The binder covered a mixed surface on adenine phosphoribosyltransferase from Savagea: hydrophobic strands on one side and, beside them, loops rich in charged side chains and backbone hydrogen-bonding groups. Its first helix lay across both regions, with the second against the strands and the third beside a loop.

Target sequence: MALFTMEIAGVSRQLPVISVNDQLQIATLNILGDCELVEACARALVEKVTRPDLIVTAETKGIPLAAELARLYGMSHFIVARKEHKPYMQTSLSQEAEGLTYVLDGQDAKRLKEKHVLVVDDFVGTGRAIQLLEQLVRDAGAKTTAKASIAVQGSSVQYDDITYLVHIPLIRS

Starting binder: GKSLRERFEEKLIDELLFFLEVNDDYDPETFEKLRARFQYAFDIIEELDDNDDDEDEAEEVLEEFKAALVDLIKN

Here is the predicted structure of the unmutated complex.
């Protein structure tokens, strides 16, 4: 497996590369279990956004970043949208687009009401996933004041409304 | 400016990235289906020239790929 080396928030990492075809490879960011990288990225992002009332992410890959950001802010809670309704949710809000579903427990929606929210994910491609999450936050009666990620990777998308640390390039041969 | 091929290759790649962004846990079989669908679309787009008929074909190919991704996400 080929590797792509890059520096993220002052930390050097070798990202695994997936071959899509003979001409295109994609470097993959995996923060799961990487405490050092998550801590460095969260500290860098805190310097780039205004302090929110609450943090929202979606399961699963955004959770470590959201947890570390919440810890740095001294928050006792952060909110995770699920990819399906769960039996314990007495009420819920949902949004669906292009095969993707996000579901917010009604109890979390109550916490969000009239709050200023930071929406986070590990990386942003087209922006449609983080936009769907933003819509769900709006449905809960909250205002998204920033959208943030460690990385962006899209080639035809503008990231003017995303706070991010790195752009992962596409690898062509 | 970007050629029709360049524009639609970028769009196709961005759709692939959307799938990877939202799919936390896909198995090797699902990835091979993704690769096959991407390659099929990519090869068609590579043969196109800058004209209206080929632009219509590129849009159709892209929409077919997007529909395939929706099916893979829901699997």
């Amino acid at each position: 497996m080929a590797l792509f080396t890059m520096e993220i928030a002052g930390v050097s990492r070798q990202l695994p590369v997936i071959s899509v075809n003979d001409q295109l490879q994609i470097a993959t960011l995996n923060i799961l279990g990487d405490c050092e990288l998550v801590e460095a990225c969260a500290r860098a992002l805190v310097e780039k956004v205004t302090r929110p009332d609450l943090i929202v992410t979606a399961e699963t890959k955004g959770i470590p970043l959201a947890a570390e950001l919440a810890r740095l802010y001294g928050m006792s809670h952060f909110i995770v949208a699920r990819k399906e309704h769960k039996p314990y949710m007495q009420t819920s809000l949902s949004q669906e687009a292009e095969g993707l579903t996000y579901v917010l427990d009604g109890q979390d929606a109550k916490r969000l009401k009239e709050k200023h929210v930071l929406v986070v994910d590990d990386f942003v491609g087209t922006g449609r996933a983080i936009q769907l999450l933003e819509q769900l936050v709006r449905d809960a009666g909250a205002k998204t004041t920033a959208k943030a990620s460690i990385a962006v990777q899209g080639s035809s998308v503008q990231y003017d409304d995303i706070t991010y640390l790195v752009h992962i390039p596409l690898i062509r041969s | 400016g970007k050629s029709l091929r360049e524009r639609f290759e970028e769009k196709l790649i961005d759709e692939l990235l959307f799938f990877l962004e939202v799919n936390d846990d896909y198995d090797p079989e699902t990835f091979e289906k993704l690769r096959a669908r991407f390659q099929y679309a990519f090869d068609i787009i590579e043969e196109l020239d800058d004209n209206d008929d080929d632009e219509d074909e590129a849009e159709e190919v892209l929409e077919e790929f997007k529909a395939a991704l929706v099916d893979l996400i829901k699997n």

All structures here, and all gains, losses and neutral effects, were computed rather than measured. Each step mutated the parent, meaning the best binder so far.

## Step 1: Position 22

Lysine in place of Val22, in the first helix, was predicted to be harmful. Valine had packed against the target's Leu100. Lysine traded that for contact with Ala129 and a salt bridge to Asp121, while the binder's Asp24 lost hold of the target's Thr60. The new charge pair apparently did not repay these losses.

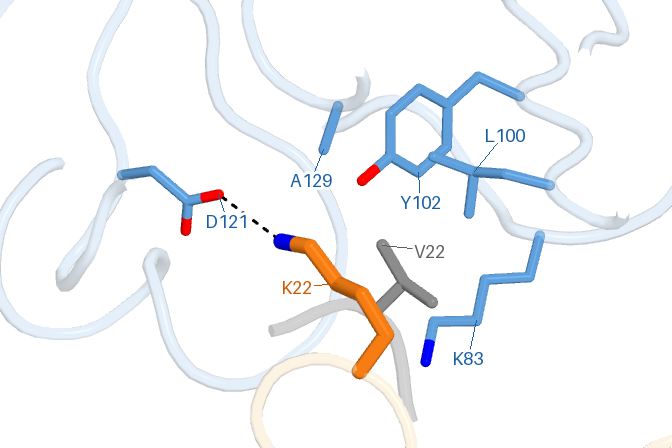
Lysine in place of Val22 near the target's Leu100, Asp121 and Ala129, with the old side chain gray, the new one orange and target residues blue. In every panel, a dashed line is a polar contact in that particular model; the text goes by what most predictions agree on, which may be fewer bonds.

## Step 2: Positions 24 and 35

Tyrosine in place of Asp24, with serine in place of Arg35, was predicted to be harmful. The loop aspartate had hydrogen-bonded to the target's Thr60 and formed salt bridges with Lys61 and Lys83; uncharged tyrosine merely packed against Lys61. In the second helix, serine kept arginine's bond to the target's Val20 backbone but lost that to Ser19. Either mutation could have been responsible.

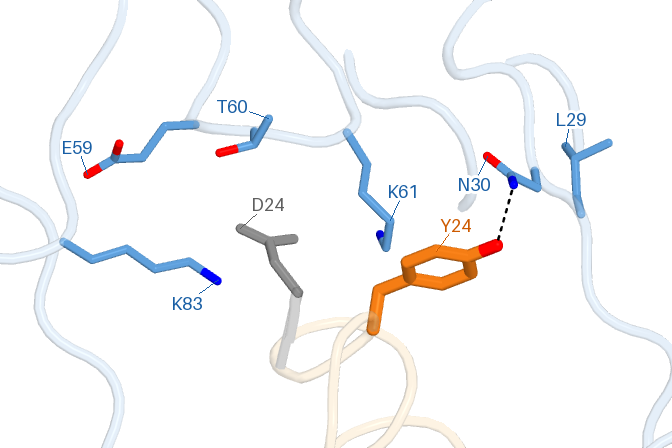
Tyrosine in place of Asp24, beside the target's Thr60, Lys61 and Lys83.

## Step 3: Positions 22 and 66

Histidine in place of Val22 and glutamate in place of Lys66 were together predicted to be harmful. Histidine still touched the target's Leu100 and also reached Ala129, but the binder's Asp24 again let go of Thr60. In the third helix, glutamate removed a positive charge near the target's Arg128 without making any lasting contact.

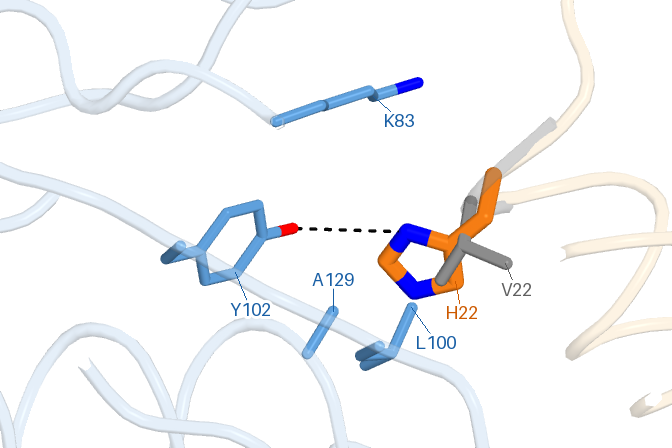
Histidine in place of Val22, near the target's Leu100 and Ala129.

## Step 4: Position 73

Arginine in place of Ile73 was predicted to be harmless, though no improvement. Isoleucine had rested on the target's Gly99, whereas arginine only grazed Gly99 and Leu100. This third-helix contact seemed to contribute little, and the parent stayed.

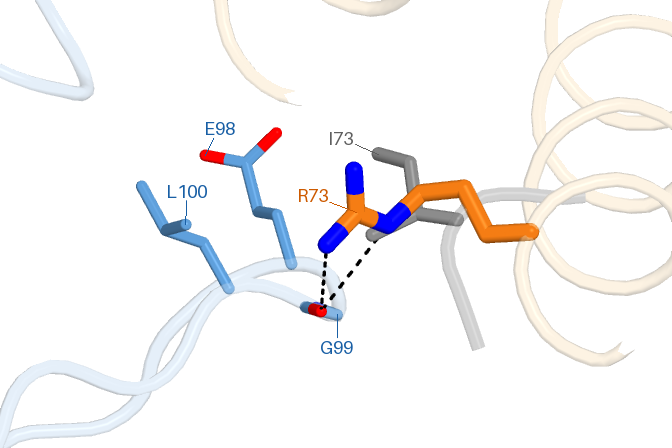
Arginine in place of Ile73, by the target's Gly99 and Leu100.

## Step 5: Positions 18 and 73

With histidine in place of Phe18 and leucine in place of Ile73, the predicted effect was neutral. Phenylalanine had packed against the target's Glu98 and Arg128. The more polar ring kept Arg128 and exchanged Glu98 for a hydrogen bond to Thr126, while leucine just brushed Glu98 and Gly99. Neither mutation was kept.

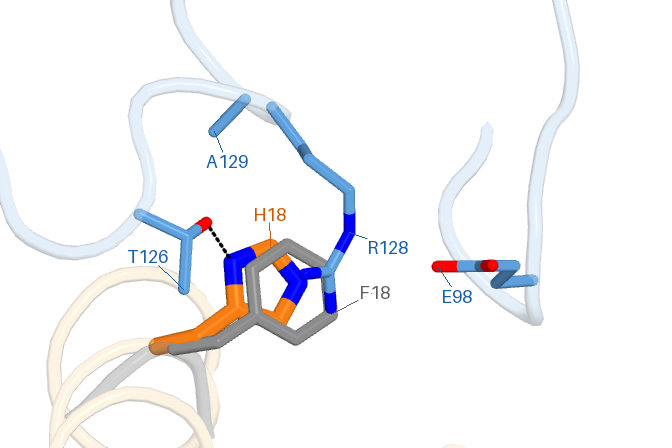
Histidine in place of Phe18, among the target's Glu98, Thr126 and Arg128.

## Step 6: Positions 21 and 22

Isoleucine in place of Glu21, alongside glutamate in place of Val22, was predicted to be harmful. Glu21 had packed against the target's Phe123 and Ala129 and hydrogen-bonded to the Gly125 backbone. Isoleucine's nonpolar side chain retained only Phe123. Glu22 lost the target's Leu100 and sat near Asp121, so the repulsion removed at position 21 reappeared next door.

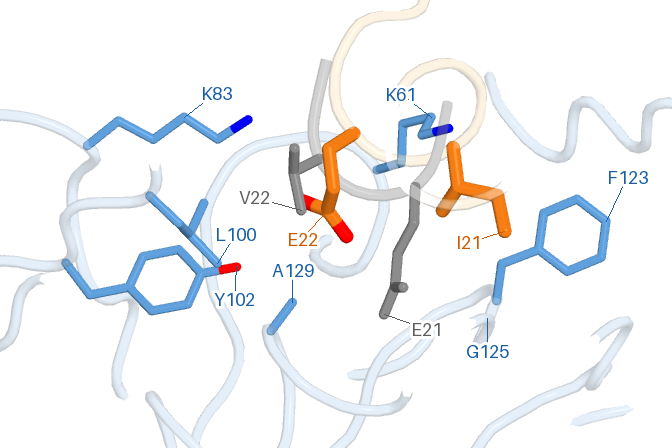
Isoleucine in place of Glu21 and glutamate in place of Val22, near the target's Leu100, Phe123 and Gly125.

## Step 7: Position 31

Tryptophan in place of Phe31, in the second helix, was predicted to be helpful, and this design became the parent. Both rings packed on the target's Ile18, and the binder's Arg35 lost its bond to the target's Ser19 backbone. The contacts alone did not explain the gain, although the broader ring may have covered the hydrophobic strand better.

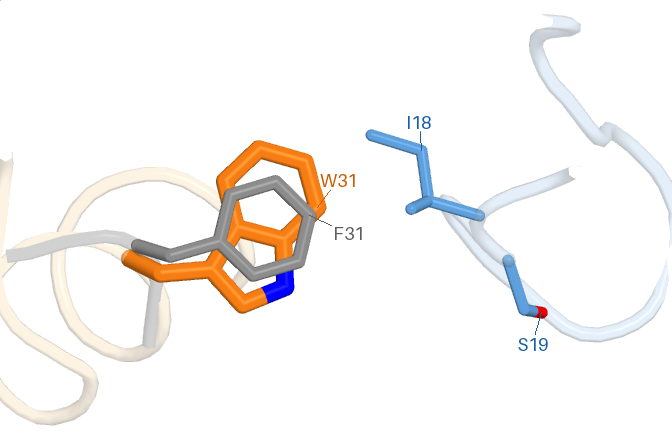
Tryptophan in place of Phe31, beside the target's Ile18 and Ser19.

## Step 8: Position 21

On its own, histidine in place of Glu21 was predicted to be harmful. It replaced the repulsion from the target's Asp121 with hydrogen bonds to Asp121, Asp122 and the Phe123 backbone, but gave up Gly125 and Ala129. Glutamate's reach to the Gly125 backbone may have mattered more than its awkward charge.

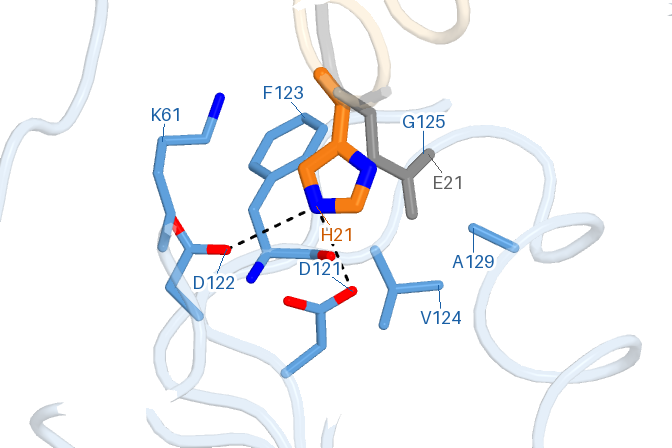
Histidine in place of Glu21, near the target's Asp121, Asp122, Phe123 and Gly125.

## Step 9: Positions 21 and 22

Combining histidine in place of Glu21 with lysine in place of Val22 was predicted to be harmful. They hydrogen-bonded to the target's Asp122 and Tyr102, respectively, but lost the backbone bonds these positions had made to Lys61 and Lys83. The binder's Asp24 also lost its bonds to the target's Thr60 and Lys83, suggesting that the whole helix end had shifted.

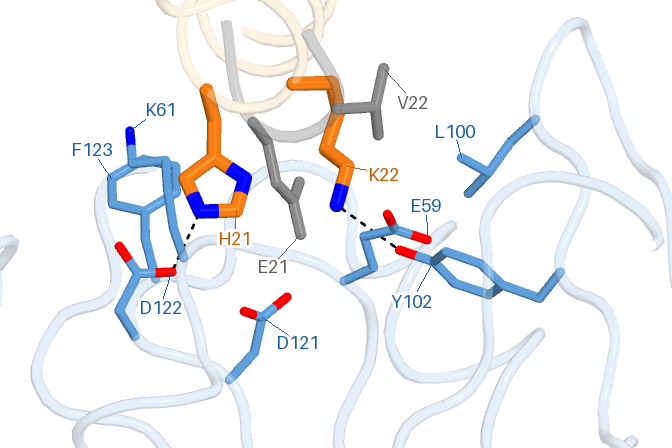
Histidine in place of Glu21 and lysine in place of Val22, near the target's Lys61, Tyr102 and Asp122.

## Step 10: Position 13

Leucine in place of Ile13 was predicted to be harmless, and the parent was retained. This first-helix position kept the target's Leu170 and traded Leu24 for Val20 and Ile26. The greasy patch apparently accepted either shape.

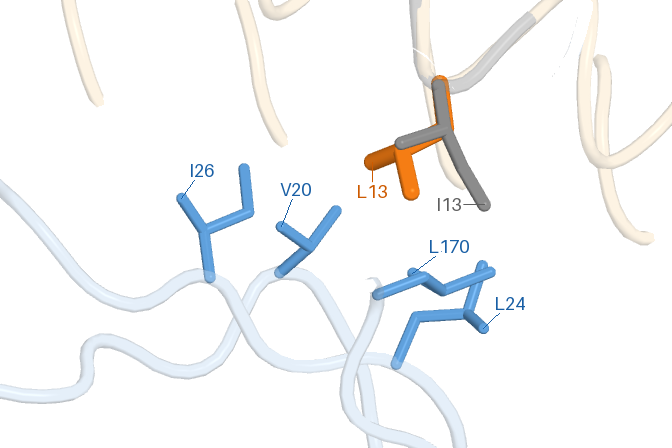
Leucine in place of Ile13, among the target's Val20, Leu24, Ile26 and Leu170.

## Step 11: Positions 21 and 24

The pairing of aspartate in place of Glu21 and asparagine in place of Asp24 was predicted to be harmful. The shorter acid lost its bonds to the target's Gly125 and Lys61 and lay near the like charges of Asp121 and Asp122. Neutral asparagine gave up the Thr60 hydrogen bonds and the salt bridges to Lys61 and Lys83. Length at one position and charge at the other were both plausible causes.

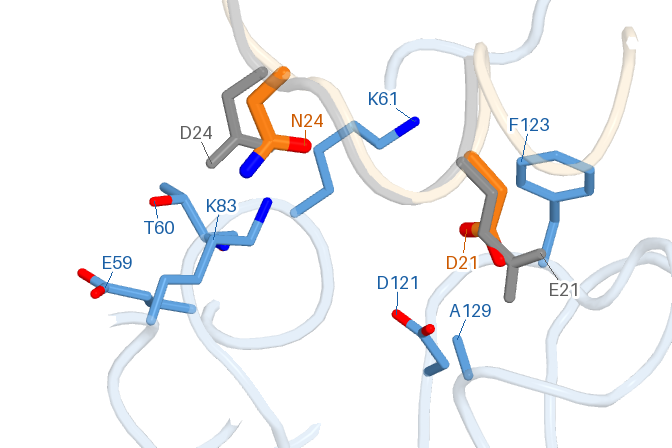
Aspartate in place of Glu21 and asparagine in place of Asp24, near the target's Thr60, Lys61, Lys83 and Asp121.

## Step 12: Position 42

A neutral effect was predicted for tyrosine in place of Phe42, which was not kept. Phenylalanine, in the second helix, had packed on the target's Gln23 and Leu24, while tyrosine only skimmed Asn21 and Gln23. Close packing here appeared dispensable.

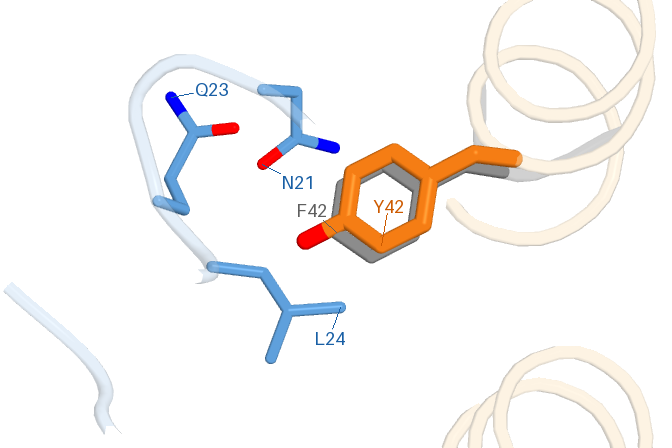
Tyrosine in place of Phe42, by the target's Asn21, Gln23 and Leu24.

## Step 13: Position 11

Serine in place of Lys11 was predicted to be harmless and left the parent unchanged. The first-helix lysine had scarcely reached the target's Ser156, so the shorter serine, with no lasting contact, had little to lose.

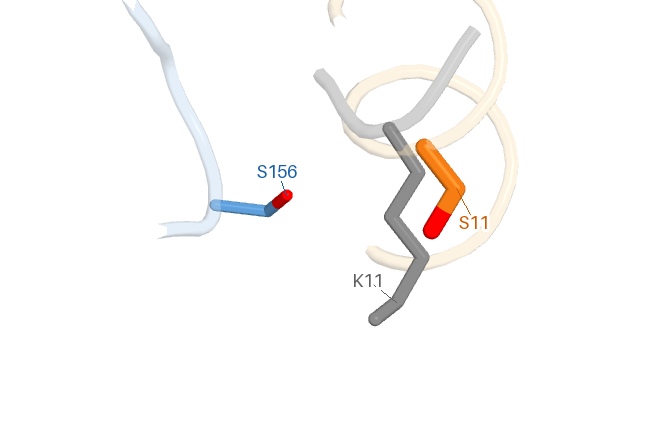
Serine in place of Lys11, near the target's Ser156.

## Step 14: Positions 17 and 42

Isoleucine in place of Leu17, together with leucine in place of Phe42, was predicted to be helpful, and both entered the parent. In the first helix, isoleucine kept leucine's contacts with the target's Ile26 and Gln153. Leu42 withdrew from the target's Gln23 and Leu24 and only brushed Asn21, while the binder's Arg35 gained packing on Val20. The helices may have settled better, but neither mutation could be credited alone.

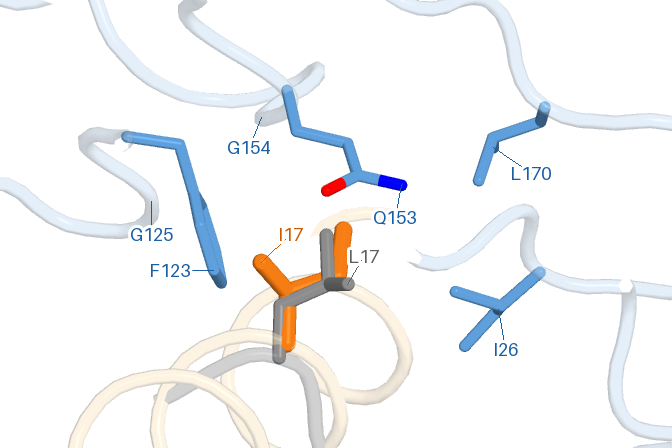
Isoleucine in place of Leu17, beside the target's Ile26 and Gln153.

## Step 15: Positions 13 and 21

Leucine in place of Ile13 plus histidine in place of Glu21 was predicted to be harmful. Leucine traded the target's Leu24 for Ile26, and histidine bonded to Asp122 while losing Gly125. Their separate results in the previous parent pointed to histidine as the likelier cause.

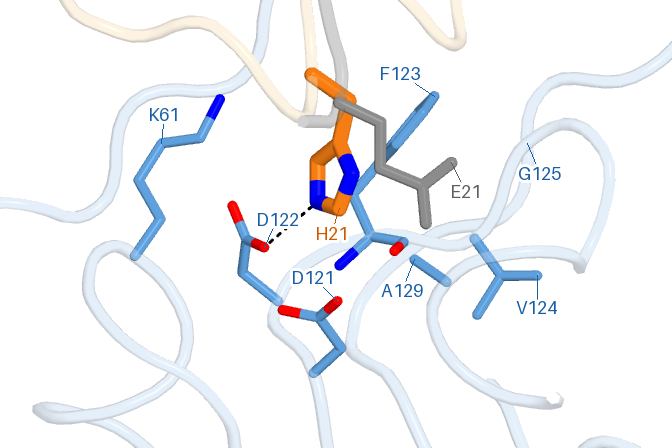
Histidine in place of Glu21, near the target's Asp122, Phe123 and Gly125.

## Step 16: Position 35

Phenylalanine in place of Arg35 was predicted to be harmful. The ring packed on the target's Ile18 and Val20 but lost arginine's hydrogen bond to the Val20 backbone. Extra hydrophobic contact seemed a poor substitute for a polar partner at this strand edge.

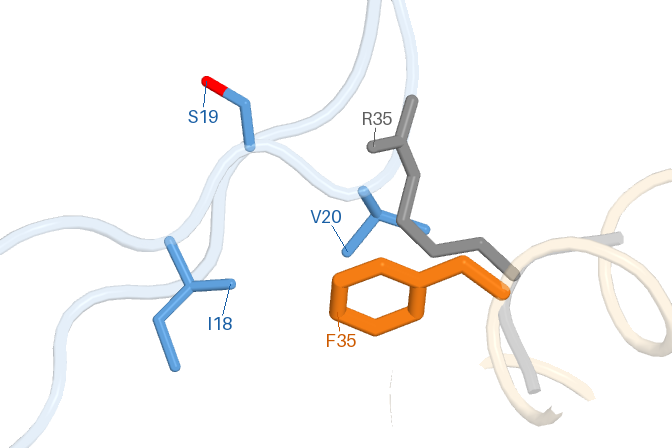
Phenylalanine in place of Arg35, beside the target's Ile18, Ser19 and Val20.

## What the target wanted

The best design came from step 14 and carried Ile17, Trp31 and Leu42. It was predicted to improve on the start, with a confidently modelled interface.

Final binder: GKSLRERFEEKLIDELIFFLEVNDDYDPETWEKLRARFQYALDIIEELDDNDDDEDEAEEVLEEFKAALVDLIKN

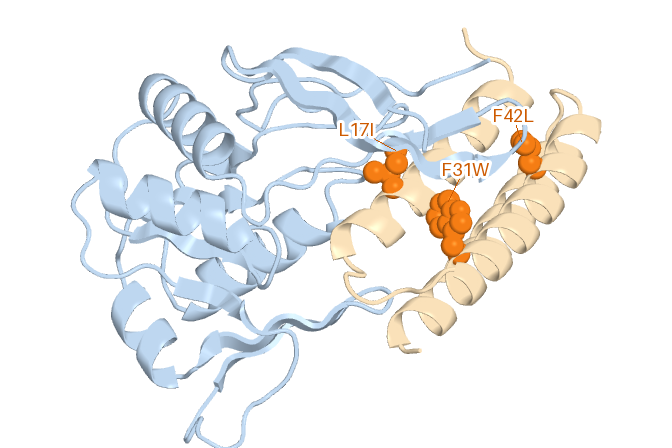
The final complex, with the target pale blue, the binder pale orange and side chains that differ from the start as orange spheres.

The predictions favored hydrophobic binder residues at 13, 16, 17 and 20 over the target's Ile18, Val20, Leu24, Ile26 and Leu170. They also favored tryptophan at 31, which in the final model both covered the target's Ile18 and hydrogen-bonded to the Ser19 backbone.

At the target's loops, they favored keeping the binder's Glu21 for the Gly125 backbone, a compact Val22 against Leu100, and a negative Asp24 for Lys61 and Lys83, although Asp24 was only changed alongside other mutations. Along the strand, the binder's Arg35 supplied a bond to the target's Val20 backbone. The binder's Asp14 and Glu15 held the target's Ser155–Ser156 loop and Arg128, respectively, but went untested.

Binder positions 11, 42 and 73 appeared tolerant. The changes to avoid were those that disturbed positions 21, 22 and 24 or put phenylalanine at 35, even when they offered an attractive new contact.